User: The target is a DUF5959 family protein from an unclassified Streptomyces.

Target sequence: MVEDPIDLIRLEGDGNSVILRITGKEERKRPTEADCLVGEFVVDTPFVRGALETWVFPEDLRQWQQALDSLDAGQDLAWREGQRAPWLFIELDEDGRCQVTINDNSMSLTTMTVTVPLPDAWFDDAYRRLDLVWETWPMTED

Starting binder: QVQTLTQILLDPSDGKIYKVEAKAVGNTITITRTYIGDKADLDDDYDYPILGKYFVPPFELKNQ

Modelled complex:
């Protein structure tokens, strides 16, 4: 059993950070349900700090893989849009930067946007983090 | 570089729902408060976060 948290998403630079930190797995309660991961979005900038709890299901991780592929291909990213869980948007800017938005419409009614750099090396690191999460917390689903 | 934090909050003093936004541009933070509607008309059963000074958990402005 792995005890240490893993950052699935880590967007940082210029004094800003947006992190999705996975802290563990919750096993399904019924055979028709799926396991899920427990995590939180952690935001820290010169002006704002906070954390927003979230649950991450196997389908969410598959969609994150697809979102990374799109972003790596030069398209803006929308992850979990329309769901009750908090959403993540990444909009590409010029000069290797991006606008990162976290939106919670169901609990805290909070929206936050920050700018961070998005260098090419970030993508290899992001795919590596996704693989590590899959390996560390294998999830059972129906 | 522009950073924003927005919350939808209930002001218990008047029963109204506000959109409160902090916008940081450089070293300047501007805070605005926009009336959205009355709680009774929007969603009387919803447990809106309560407006304190500016914002409430899970996010907060750092000291300025």

Reply: All structures and binding effects here are model predictions, so experiments might show something different.

User: What does A24M do to the binder?

Reply: The modelled interaction stays about the same. Alanine at this strand position already rests against the target's Phe47, and the longer methionine finds no additional partner. The starting design stays.

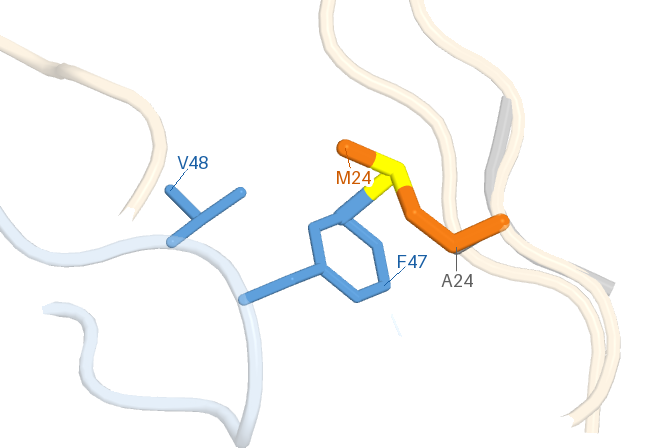
A24M beside the target's Phe47 and Val48, with the old side chain gray, the new one orange and target residues blue. Only one of the repeated predictions is pictured each time, with dashes for its possible hydrogen bonds; the text follows the consensus of the predictions, so the two can differ.

User: And V2E?

Reply: It makes little predicted difference and is not kept. The binder's Val2 sits in a loop and only grazes the target's Thr113 and Thr115. Glutamate just brushes Thr115, so neither side chain has much hold.

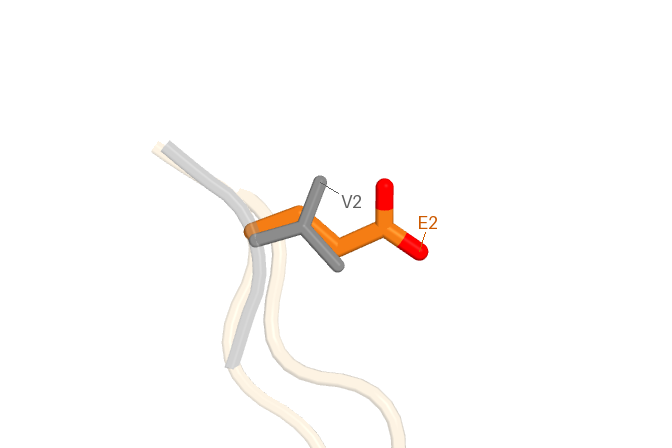
V2E, with no target residue near enough to be drawn.

User: What about A24M/I29W/I50D?

Reply: This mutant is expected to help, and becomes the best design so far. In a binder loop, Trp29 reaches the target's Val48 as well as Phe47, which isoleucine already touched. Met24 still meets Phe47, and position 50 has no lasting contact either way. Elsewhere, the binder's Val2 and Tyr46 gain hydrogen bonds involving backbone atoms, to the target's Thr115 and Met107, while binder Leu5 leaves Val48. A24M alone was neutral, but the contributions within this combination cannot be separated.

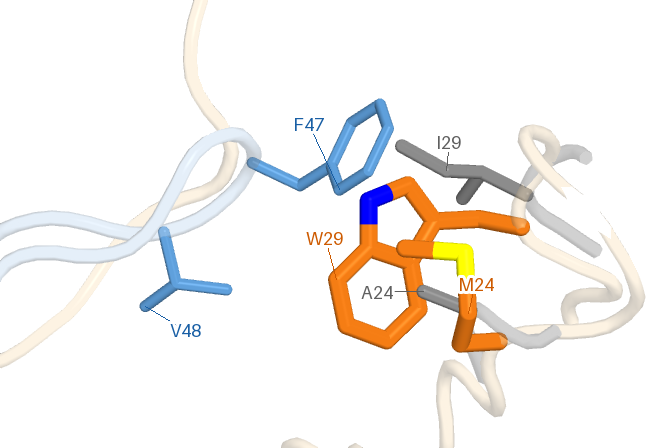
I29W and A24M with the target's Phe47 and Val48.

User: What happens on adding V56K/P57Y?

Reply: The modelled interaction gets much stronger, and both replacements carry forward. Neither old loop residue had a steady contact, and Lys56 still has none, but Tyr57 lays its ring against the target's Ser108. The binder's Pro49 gains packing against target Leu109, while the hydrogen bond to Met107 goes. The added packing may contribute, though neither replacement is isolated.

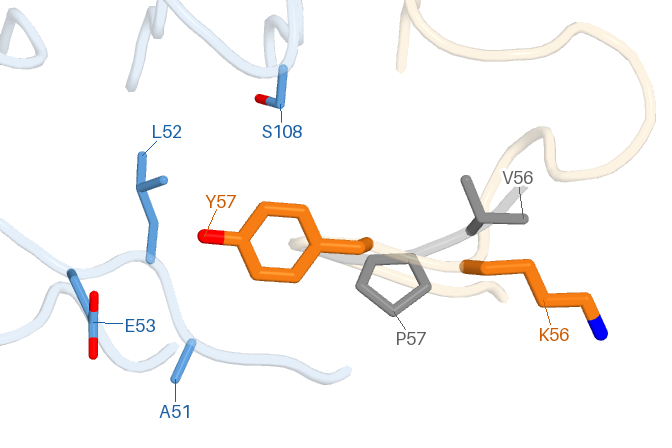
P57Y and V56K near the target's Ala51, Leu52, Glu53 and Ser108.

User: How does E60Y compare with that design?

Reply: It is expected to hurt, so glutamate stays. The binder's Glu60 lies in a strand and engages the target's Arg49 through backbone hydrogen bonding, packing and a salt bridge. Tyrosine preserves the backbone bonding and packing but is uncharged, which points to the missing salt bridge as the cost.

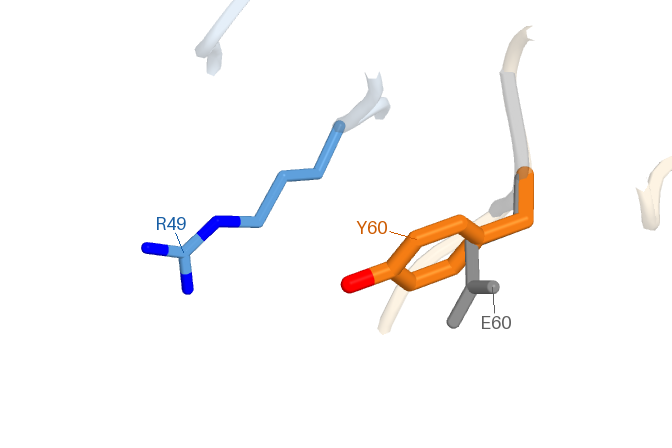
E60Y next to the target's Arg49.

User: And I8W/N27F/L61I?

Reply: The modelled interaction becomes far weaker, and the mutant is dropped. Trp8 still leans on the target's Leu109 but lacks the backbone hydrogen bond that Ile8 made with it. Phe27 loses asparagine's faint touch on target Phe47, while Ile61 sits more closely against that ring than leucine did. Despite new packing elsewhere, the binder's Gln7 and Tyr46 lose hydrogen bonds to the target's Thr110 and Ser106. Bulky tryptophan may disturb the strand pairing, but the other replacements could share the blame.

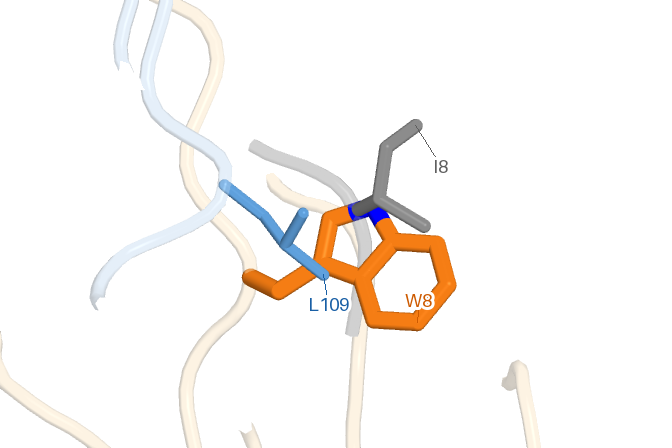
I8W against the target's Leu109.

User: What does E60R do?

Reply: It is expected to hurt badly and is not kept. The mutant cannot be placed on the target with confidence, so its contacts are unknown. Arginine would put a positive charge opposite the target's Arg49, and repulsion could explain why it fares worse than neutral tyrosine.

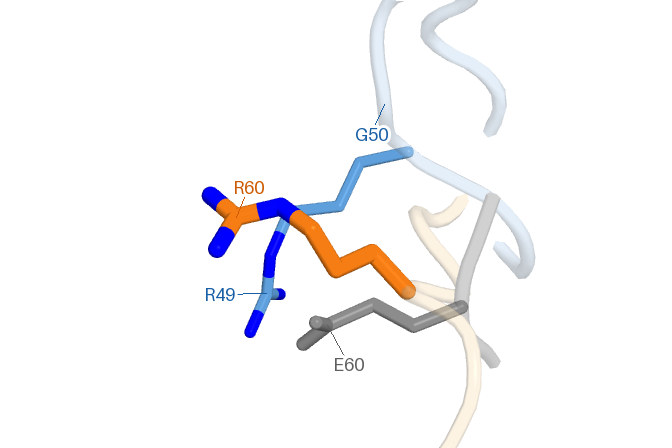
E60R overlaid on the earlier design's pose, with the target's Arg49 and Gly50.

User: What about W29P?

Reply: The modelled interaction gets stronger, making this the best design so far. Tryptophan's contacts with the target's Phe47 and Val48 disappear, and proline makes no steady ones, although the binder's Phe59 now settles against Val48. Proline might favor a useful loop shape, but the contacts do not fully explain the gain. A large side chain appears unnecessary here.

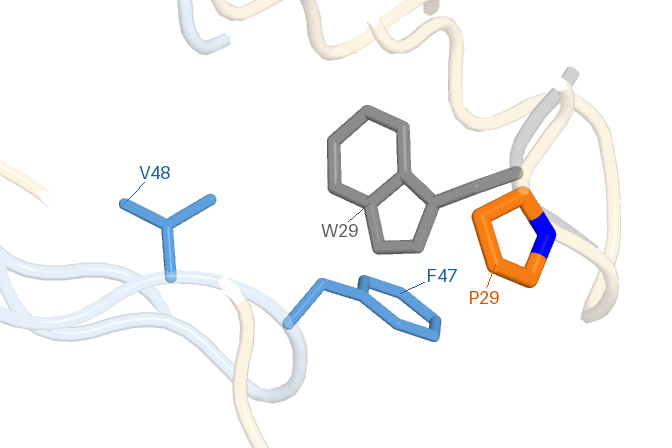
W29P near the target's Phe47 and Val48.

User: How does Q1Y/P58L/K62I fare?

Reply: The predicted interaction is much weaker, so none of these stays. The binder shifts on the target. Tyr1 meets target Arg97 and Thr115, where glutamine only skimmed Thr115. Pro58 had a backbone hydrogen bond to target Ala51 and nestled against Leu52, Ser108 and Thr110, whereas Leu58 bonds and packs with Phe47. Ile62 loses all of lysine's contacts, including a salt bridge to target Asp44. The binder's Tyr57 and Phe59 also lose packing. No single replacement can be held responsible.

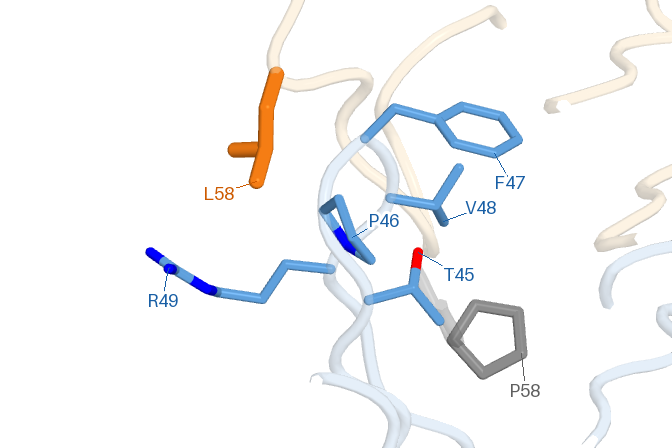
P58L with the target's Thr45 through Arg49, the old binder overlaid on the new pose.

User: And P58S alone?

Reply: A large loss is predicted, and proline stays. Serine gives up the backbone bond to the target's Ala51 and only skirts Arg49, Gly50 and Ala51. The neighboring binder Phe59 comes off target Val48. Proline's rigid, nonpolar ring probably both supplies packing and sets up the adjoining strand.

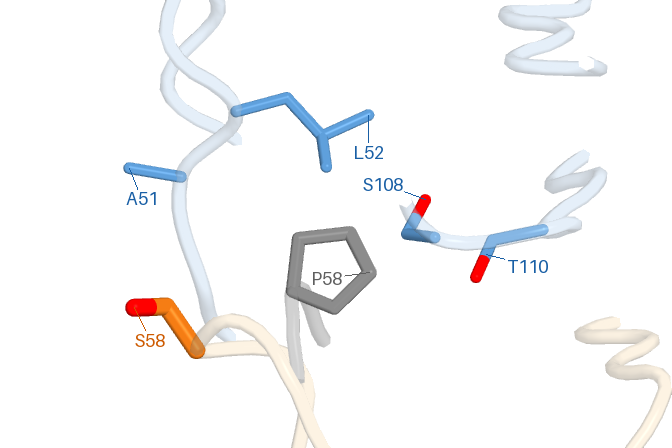
P58S with the target's Ala51, Leu52, Ser108 and Thr110.

User: What is the effect of Q3R?

Reply: The modelled interaction weakens sharply, so it is discarded. In the binder's first strand, Gln3 hydrogen-bonds to the target's Thr45 and fits against Thr45, Met112 and Val114. Arginine merely grazes target Thr113. This partly nonpolar site seems to suit a neutral amide better than a longer, charged side chain.

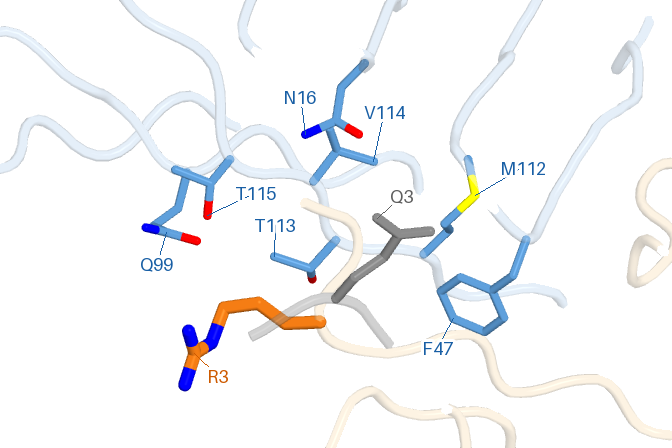
Q3R among target residues including Asn16, Met112, Thr113 and Val114.

User: What about K62D?

Reply: This is expected to hurt greatly, and lysine is retained. The binder's Lys62 forms a salt bridge with the target's Asp44, hydrogen-bonds to the backbones of Thr45 and Phe47, and lies along Phe47, Val48 and Arg49. Aspartate makes only glancing contact with Pro46 and Phe47. It is probably too short, and its charge would repel Asp44. Other binder residues move against Phe47 without making up the loss.

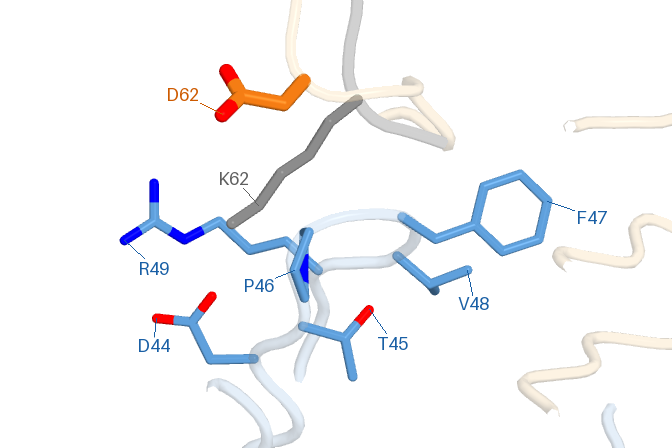
K62D beside the target's Asp44 through Arg49.

User: And Q7A?

Reply: The modelled interaction gets considerably weaker, so glutamine stays. Alanine still touches the target's Thr110 but has no amide to hydrogen-bond with it. The binder's Gln3 and Pro49 also lose packing, although other residues gain some. The side-chain hydrogen bond may help seat this strand.

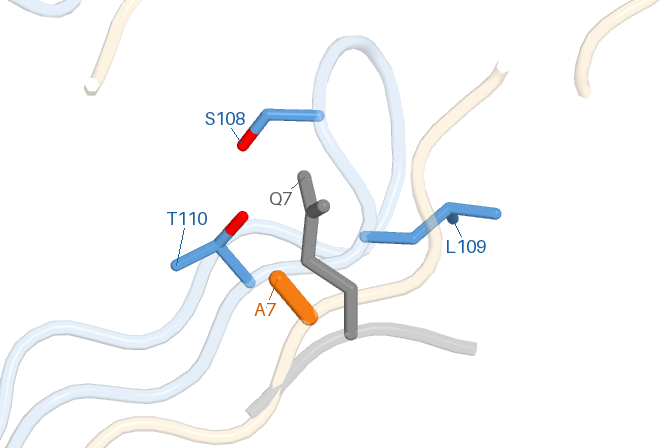
Q7A with the target's Ser108, Leu109 and Thr110.

User: How does P58V do?

Reply: It is predicted to hurt substantially and is not adopted. Valine keeps the backbone bond to the target's Ala51 and the contact with Leu52, but misses Ser108 and Thr110. Since serine also fares poorly, proline's particular shape seems to matter, beyond simply being nonpolar.

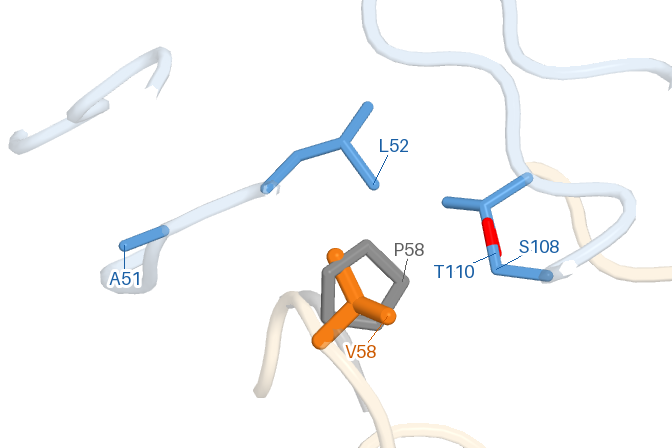
P58V with the target's Ala51, Leu52, Ser108 and Thr110.

User: What does L61P do?

Reply: The modelled interaction ends up far weaker, and leucine remains. Both side chains only brush the target's Phe47 and Val48, but the adjacent binder Glu60 loses its packing against target Arg49. Proline lacks a backbone NH and fits strands poorly, so it may distort this stretch.

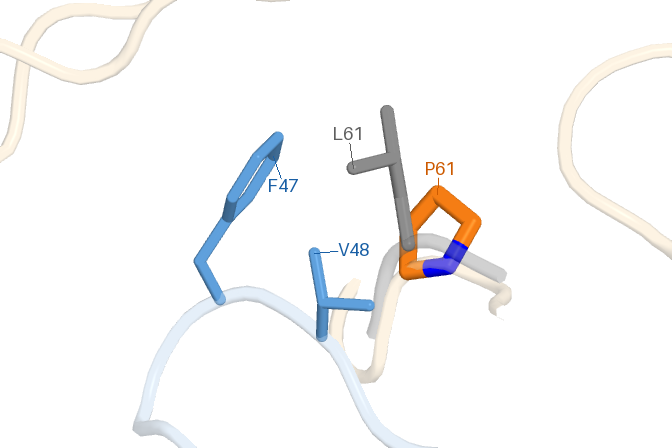
L61P near the target's Phe47 and Val48.

User: And I8H/F59Y/K62R?

Reply: The combination is expected to hurt severely and is dropped. No reliable binding arrangement emerges, leaving the new contacts unknown. Histidine replaces the nonpolar Ile8 beside target Leu109, and arginine alters the group that reached target Asp44. Tyrosine adds a hydroxyl where Phe59 sat against the target's Val43, Val48, Gly50, Ala51, Thr110 and Met112, a largely hydrophobic patch. Any of these could contribute.

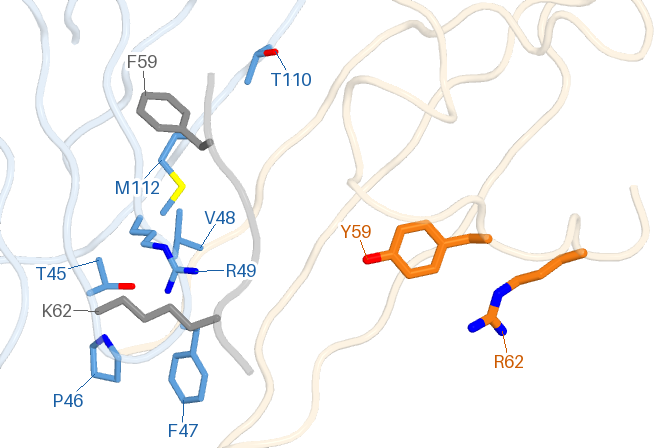
F59Y and K62R overlaid on the earlier design's pose, with the target's Thr45 through Arg49, Thr110 and Met112.

User: Which design is best overall?

Reply: The one carrying A24M/I29P/I50D/V56K/P57Y. Its modelled interaction is much stronger than the starting design's, and its interface is confidently predicted.

Final binder: QVQTLTQILLDPSDGKIYKVEAKMVGNTPTITRTYIGDKADLDDDYDYPDLGKYFKYPFELKNQ

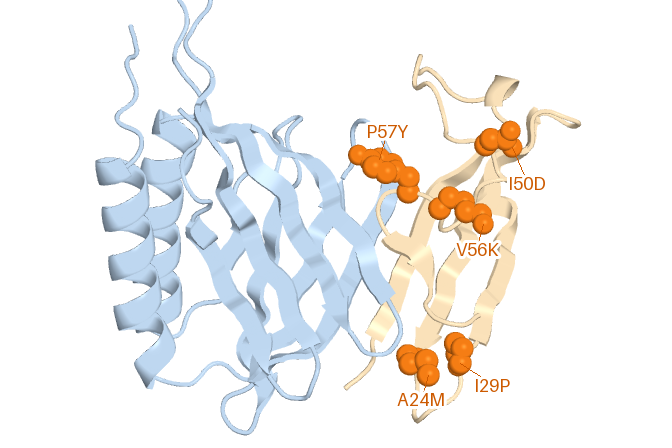
The final complex, with the target pale blue, the binder pale orange and side chains that differ from the start as orange spheres.

User: What does this target want from a binder?

Reply: The predictions favor backbone pairing along both exposed strand edges. Binder Thr4, Thr6 and Ile8 pair with target Thr113, Thr111 and Leu109, supported by neutral amides at Gln3 and Gln7 that hydrogen-bond to target Thr45 and Thr110. Along the other edge, binder Pro58, Glu60 and Lys62 pair with target Ala51, Arg49 and Phe47.

Position 58 favors proline, position 60 a negative charge facing target Arg49, and position 62 a long, positive side chain reaching target Asp44. The best design also has hydrophobic Phe59 between the edges, proline in the loop at 29, and Lys56 with Tyr57, a pair assessed only together.

The predictions argue against arginine at 3, alanine at 7, serine or valine at 58, proline at 61, losing the acid at 60, and reversing the charge at 60 or 62. Extra packing on target Phe47 does not appear to compensate for losing these anchors.